Engineer: A methionine on a target loop stands out at this site, with several binder side chains gathered around it. The target is a multicopper oxidase domain-containing protein from Actinomycetes, and the binder is a 65-residue minibinder.

Target sequence: MATSPQIAGPLPGSEPDLSGEPIAQSRSVALSDDGGNNFWINGKLFDMNKPTFKKPATLGTVEEWTLTNTSGHDHPFHLHIAPFQVLSVNGVAQHPADYMDTVSVPHAVNGAAGKVVIRIRFSDFTGIWMFHCHITGHEDNGMMGYVNVIAAGSSG

Starting binder: SSKRMTLREFMDRMRELFGDQYSERQFDAFRRYLREELGYDDLDEMVKSNKMFRIFFRYMERNYR

This is the structural model for those sequences.
Amino acid sequence: MATSPQIAGPLPGSEPDLSGEPIAQSRSVALSDDGGNNFWINGKLFDMNKPTFKKPATLGTVEEWTLTNTSGHDHPFHLHIAPFQVLSVNGVAQHPADYMDTVSVPHAVNGAAGKVVIRIRFSDFTGIWMFHCHITGHEDNGMMGYVNVIAAGSSG
Amino acid sequence: SSKRMTLREFMDRMRELFGDQYSERQFDAFRRYLREELGYDDLDEMVKSNKMFRIFFRYMERNYR
């Protein structure tokens, strides 16, 4: 066993800058809660039988996701499989834009949602890519979802 | 989720939903991990599905990426 998992924080250095890549899809991930025990993505509690997005991602492509947070809690957004590049936090561009597997989506202030823009390359693995708030209680109480990643056209 | 189910039901659902992504050998390894490392001995015990999902995917991410 050669690796220690990198749980959070930027990945240094050599990763390509995705900010100039064509984007195959743009998606919205809206984080909310009721101040109690219900934690939602796009207005829904996690349901293992329903992907967060009906339309799958295509392997090898780059997507831009806008993460918003209307709640009073900061929500650390975590993506499985591959890290993502953080382009902005609350409208403030990140230079250099760091690669992370987790980014805090700030709580709402004066009715303005917190907002983080990320780019994800869906590399290496088809199948289900899970994402969730990385706070165990929030994840277990509904703030979890997934997207299906499918192979590019079969001519490959 | 708020939903509880037996561990047997959870394992059956995982195979049904993710059988295209993971092999029977990988599901069997996860079952052994649950029993031997986490103490889930009884397939008829009630479990919370969202917690079990978290455990499943963290196991699979660490071991089979």

How do they meet?

Analyst: Every structure and binding effect here comes from a model, with no experiment behind it. That methionine is Met48, contacted by the binder's Arg13, Leu17 and Phe53. Binder Phe18 and Gln21 lie against target Ile128, while the binder's third helix runs past target Met130, Glu139, Asp140 and His80.

Engineer: Call the best design so far the parent. Does F18A compromise binding relative to it?

Analyst: No, it's a large predicted improvement, and becomes the parent. Binder Phe18, on the first helix, rests on target Ile128, whereas alanine has no stable contact. Binder Met5 and Phe10 now reach target Met48, so the bulky ring may have hindered seating.

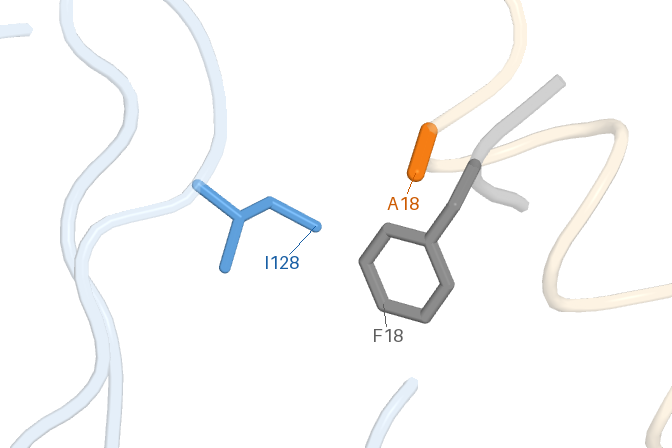
F18A is shown beside target Ile128, with the old side chain gray, the new one orange and the target blue. Throughout, dashed lines are the polar contacts of just the one model drawn; some don't hold up in repeat predictions, and the text doesn't count them.

Engineer: Is the Q21K variant worse at binding than the parent?

Analyst: Yes, it is predicted to be worse, and is dropped. This loop glutamine contacts target Gly127 and hydrogen-bonds to the Ile128 backbone. Lysine trades both for a bond to the Thr126 backbone, apparently a poor exchange.

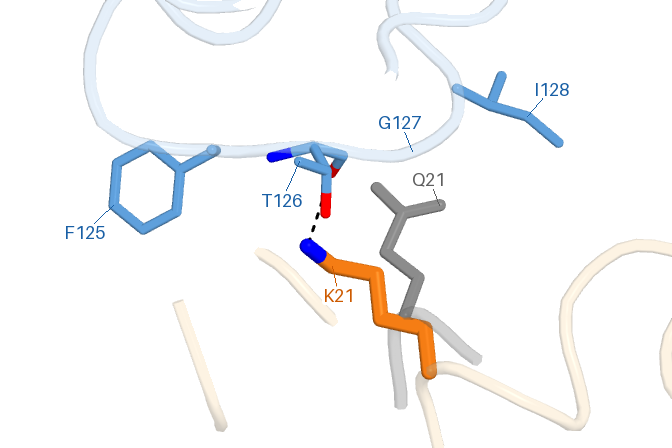
Q21K is shown with target Phe125, Thr126, Gly127 and Ile128.

Engineer: Is complex formation favoured or disfavoured by L17G?

Analyst: Favoured in the model, so it is kept. The first helix gives up a leucine contact with target Met48, and the binder shifts. Its Gly17 bonds backbone to backbone with target Ile128, and its Asp20 bonds to Thr126. Removing bulk probably lets the main chains approach.

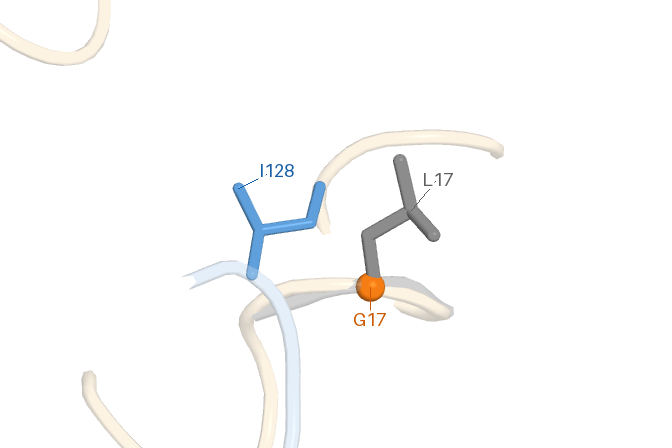
L17G is shown near target Ile128, with the old binder laid onto the new pose.

Engineer: Does S1G+Q21K+R31Y+K48D compromise binding?

Analyst: No, it's a computed improvement, and all four carry forward. Binder Lys21 retains only the glutamine's contact with target Phe125. Gly1 grazes the target, and positions 31 and 48 make no lasting contact. The backbone bond to target Ile128 moves from binder Gly17 to Ala18, and Asp20 pairs its backbone with target Thr126. That pairing may explain the gain, but no single replacement earns the credit, and Q21K alone was unfavourable on an earlier parent.

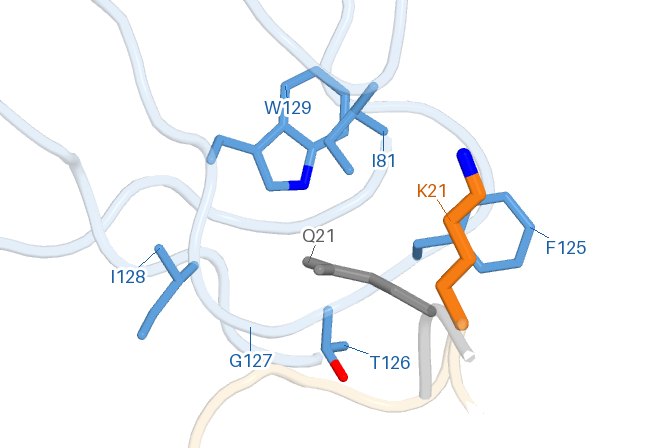
Q21K is shown with target Ile81 and the stretch from Phe125 to Trp129.

Engineer: Is Y22R worse at binding than this parent?

Analyst: Yes, far worse by prediction, so tyrosine stays. Either side chain in this binder loop only brushes target Ile81, which explains little. Both new backbone pairings disappear, however, suggesting that tyrosine helps shape the loop.

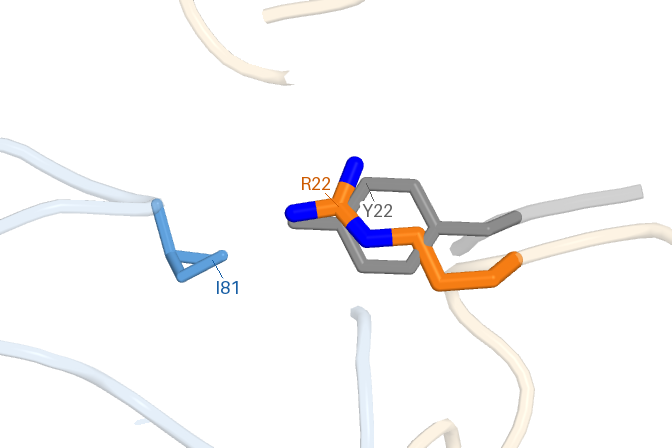
Y22R is shown beside target Ile81.

Engineer: Is association favoured or disfavoured by E61Y?

Analyst: Disfavoured, the model says, and it is not kept. On the third helix, Glu61 hydrogen-bonds to target His78 and leans on His80. Tyrosine contacts both and bonds to target Asp101, but binder Ala18 and Asp20 lose their backbone pairing. The local gain seems to cost a better fit elsewhere.

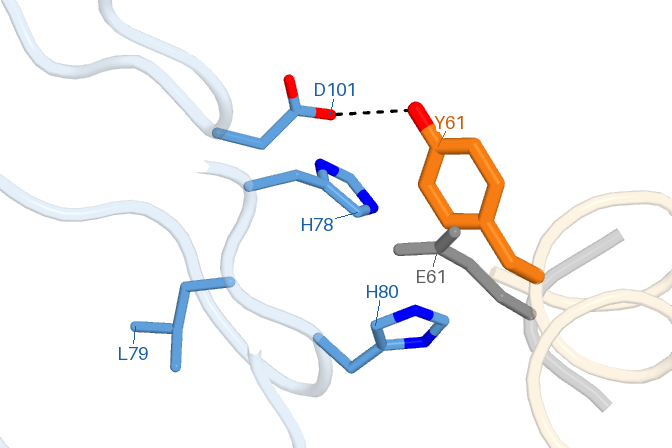
E61Y is shown with target His78, Leu79, His80 and Asp101.

Engineer: Does G17D+R54K+R58E compromise binding?

Analyst: No, predicted binding improves, making this the parent. Binder Asp17, like glycine, skims target Gly127 and Ile128. On the third helix, Lys54 preserves the salt bridge to target Asp140, while Glu58 gives up arginine's bridge to Glu139 and only grazes His80. These contacts don't explain the gain.

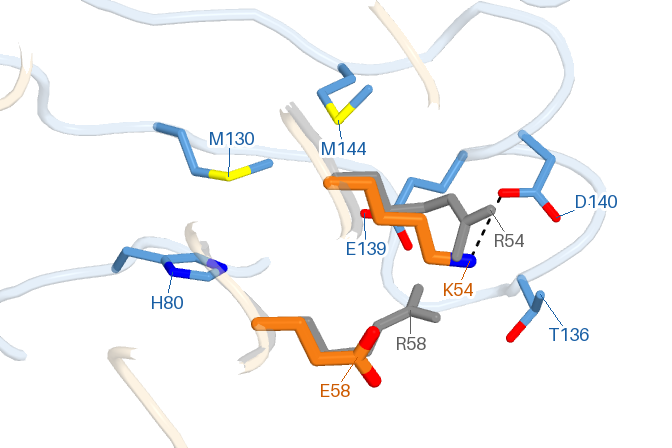
R54K+R58E is shown with target residues including His80, Glu139 and Asp140.

Engineer: Is A18I+D20S+K54N+E58H a worse binder than the parent?

Analyst: Yes, it is predicted to be far worse, and is discarded. The model cannot place it reliably, so its contacts are unknown. It alters both backbone-pairing residues and removes the positive charge facing target Asp140, as well as changing peripheral Glu58. Any of these could contribute.

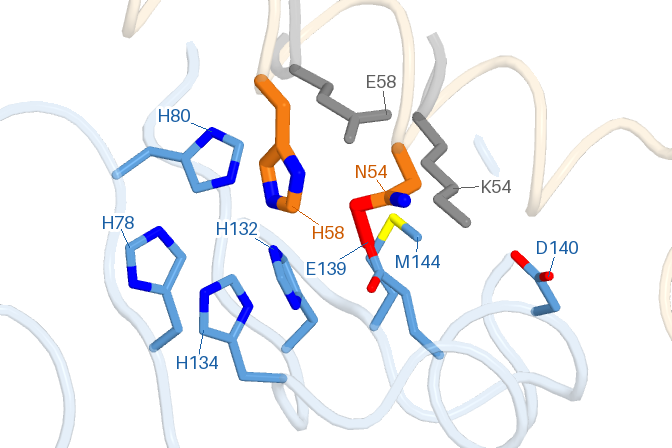
K54N+E58H is shown with target residues including His80, Glu139 and Asp140.

Engineer: Does F10I+D17L+G19S favour or disfavour the complex?

Analyst: It strongly disfavours it in the model, so the parent stands. Binder Ile10 hardly reaches target Met48, where phenylalanine made good contact. Leu17 settles against target Ile128, Ser19 loses glycine's light touch on the target, and the binder shifts out of its backbone pairing. This step cannot separate the three effects.

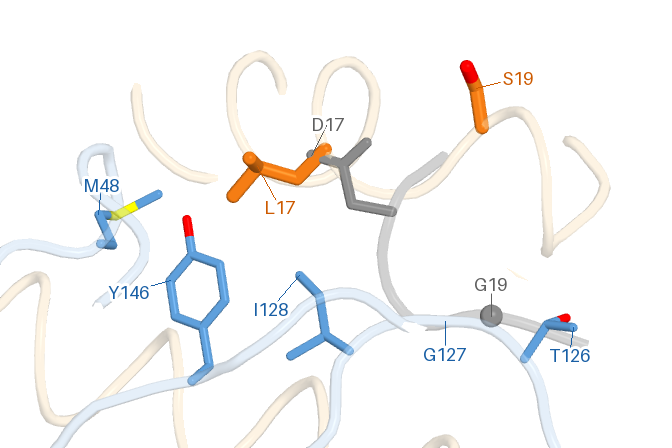
D17L+G19S is shown with target Met48, Thr126, Gly127, Ile128 and Tyr146.

Engineer: Does S2N+A18L+K54E compromise binding?

Analyst: Yes, severely by prediction, and it is rejected. No dependable pose emerges. Binder Ser2 has no regular contact to lose, but Leu18 may crowd the backbone bond with target Ile128, and Glu54 would bring negative charge toward target Glu139 and Asp140.

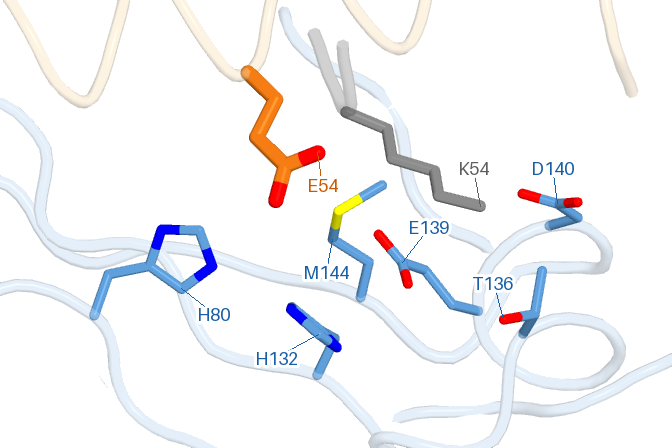
K54E is shown with target residues including Glu139, Asp140 and Met144.

Engineer: Is the F57L variant worse at binding?

Analyst: Yes, far worse as modelled, so Phe57 stays. This third-helix ring lies on target Ile128 and Met130, and with leucine the binder's placement becomes uncertain. Hydrophobicity alone seems insufficient here.

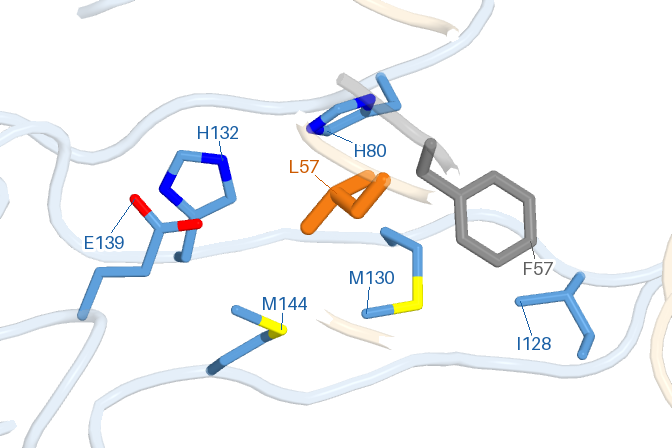
F57L is shown with target residues including His80, Ile128 and Met130.

Engineer: Is complex formation favoured or disfavoured by F53L?

Analyst: Strongly disfavoured in the prediction, and it is dropped. Binder Phe53, a helical turn away, nestles among target Phe46, Met48, Ile128, Met130, Met144 and Tyr146. Leucine loses Ile128, Met144 and Tyr146, probably because it cannot span this hydrophobic patch.

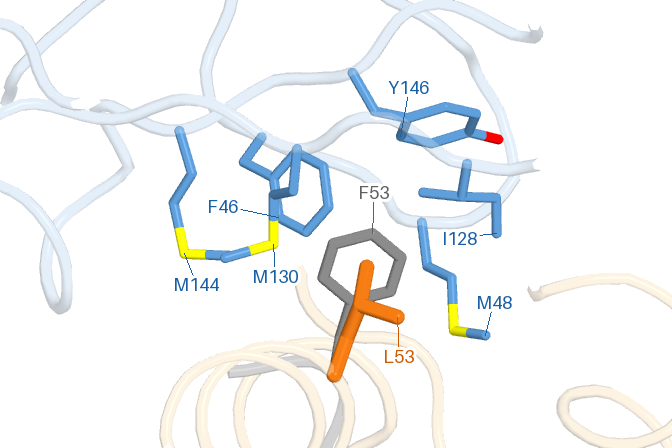
F53L is shown with target Phe46, Met48, Ile128, Met130, Met144 and Tyr146.

Engineer: Does M14R+D20A+K21G+E61R compromise binding?

Analyst: Yes, the expected loss is large, and the parent remains. There is no trustworthy pose to inspect. The binder loses side chains that engage target Thr126, Phe125 and His78, and gains a charge at position 14, near hydrophobic target Met48 and Ile128. Which matters most is unresolved.

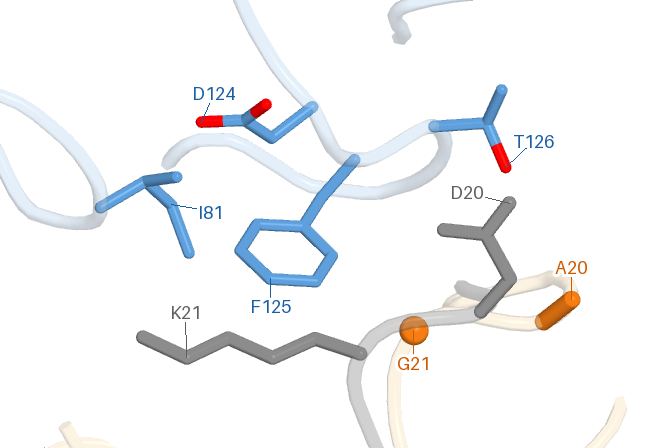
D20A+K21G is shown with target Ile81, Asp124, Phe125 and Thr126, with the variant laid onto the parent's pose.

Engineer: Is F57V worse at binding than the parent?

Analyst: Yes, it is computed to be far worse, and is set aside. Valine still contacts target Ile128 and Met130, but the binder moves, losing its backbone pairing and the bond from its Arg13 to target Asn49. Together with the leucine result, this suggests that the ring's size holds the binder in position.

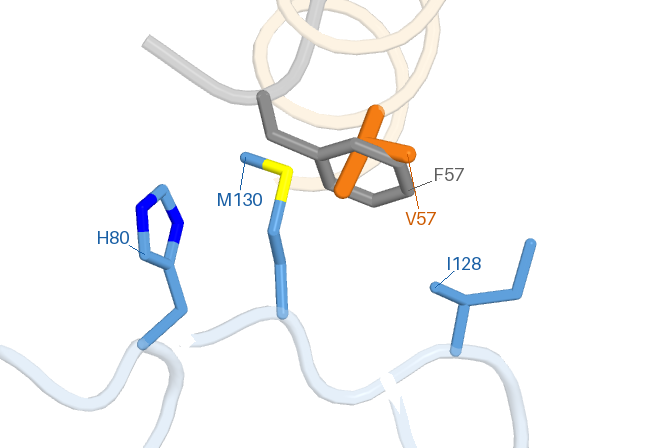
F57V is shown with target His80, Ile128 and Met130.

Engineer: Is association favoured or disfavoured by D20G?

Analyst: Heavily disfavoured in the model, so Asp20 stays. This binder loop residue hydrogen-bonds to both the backbone and side chain of target Thr126. Glycine merely brushes Phe125 and Thr126, and the bond to target Ile128 slips from binder Ala18 to Asp17. Aspartate probably fixes the alignment of the chains.

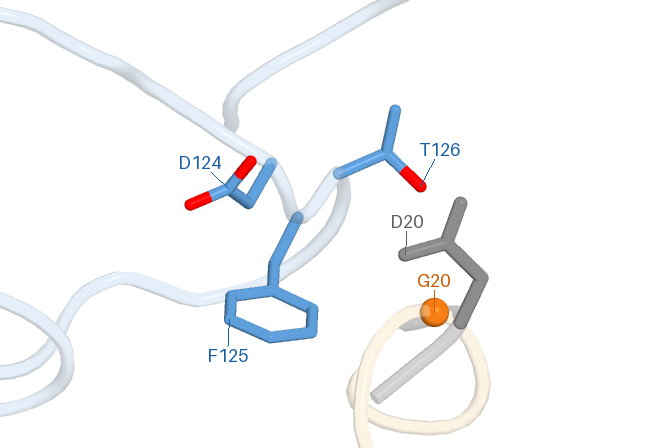
D20G is shown with target Asp124, Phe125 and Thr126.

Engineer: Does S49Y compromise binding?

Analyst: Yes, greatly by prediction, and it is not adopted. Binder Ser49, on the third helix, lightly touches target Met48, and the tyrosine variant has no reliable placement. There may be no room for a large ring.

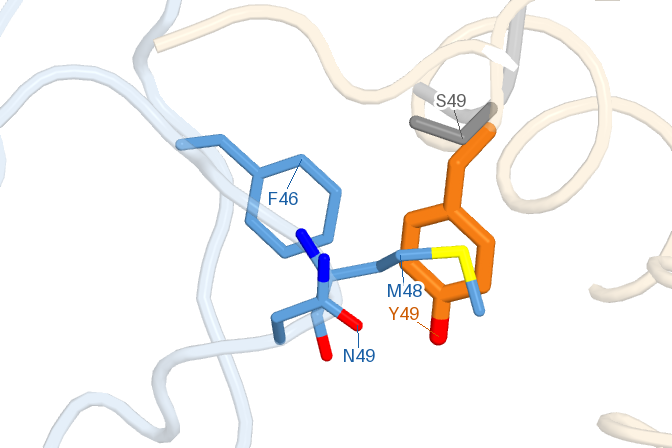
S49Y is shown with target Phe46, Met48 and Asn49, with the variant laid onto the parent's pose.

Engineer: Is the G19S variant worse at binding?

Analyst: Yes, far worse in the model, so glycine is retained. Binder Gly19 only skims target Thr126 and Gly127, yet with serine that touch goes, the pose shifts, and both neighbours lose their backbone pairing. Glycine may permit a loop conformation that serine resists. This replacement could also account for the earlier F10I+D17L+G19S result.

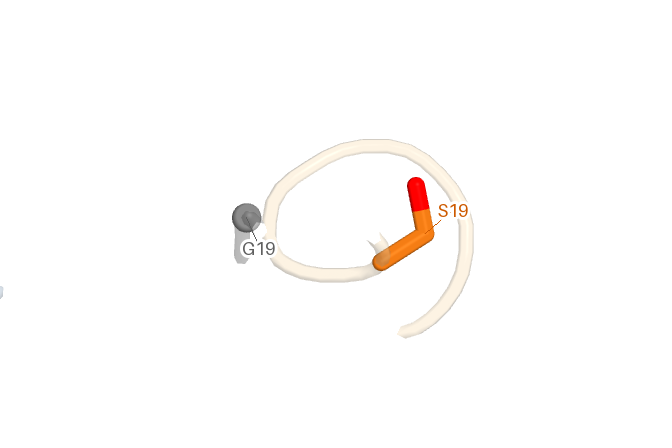
G19S is shown with the old binder laid onto the new pose and no target residue near enough to draw.

Engineer: Which design comes out best overall?

Analyst: The one carrying S1G+G17D's position as L17D, together with F18A+Q21K+R31Y+K48D+R54K+R58E. It has a confidently modelled interface and is predicted to bind far better than the start.

Final binder: GSKRMTLREFMDRMREDAGDKYSERQFDAFYRYLREELGYDDLDEMVDSNKMFKIFFEYMERNYR

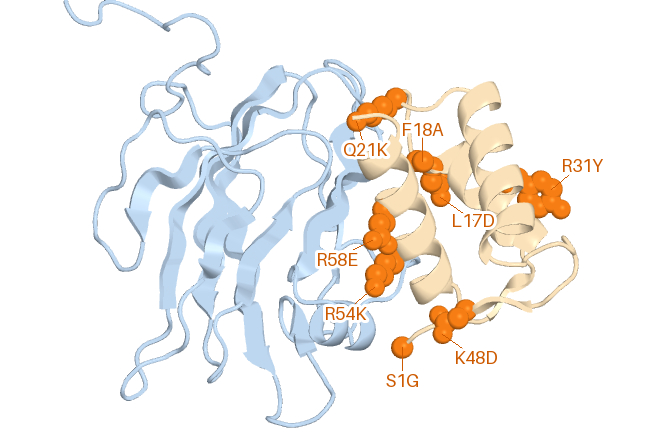
The final complex is shown with the target pale blue, the binder pale orange and side chains that differ from the start as orange spheres.

Engineer: What does this target want from a binder?

Analyst: The predictions favour phenylalanines at binder positions 53 and 57, covering the hydrophobic surface around target Ile128 and Met130, with binder Met5, Phe10 and Arg13 around target Met48. They also favour backbone pairing with target Thr126 and Ile128, supported in the binder by a small Ala18, a flexible Gly19, a hydrogen-bonding Asp20 and, apparently indirectly, Tyr22. At the polar edge, the preferred design pairs its Lys54 with target Asp140, Glu61 with His78, and Arg65 with Asp101, though those salt bridges are never probed alone.

They disfavour smaller aliphatic residues at 53 or 57, tyrosine at 49 or 61, and changes that disturb the pairing loop. Large hydrophobic residues at 17 or 18 and loss of positive charge at 54 also look unfavourable, although the evidence for 54 comes only from combined replacements.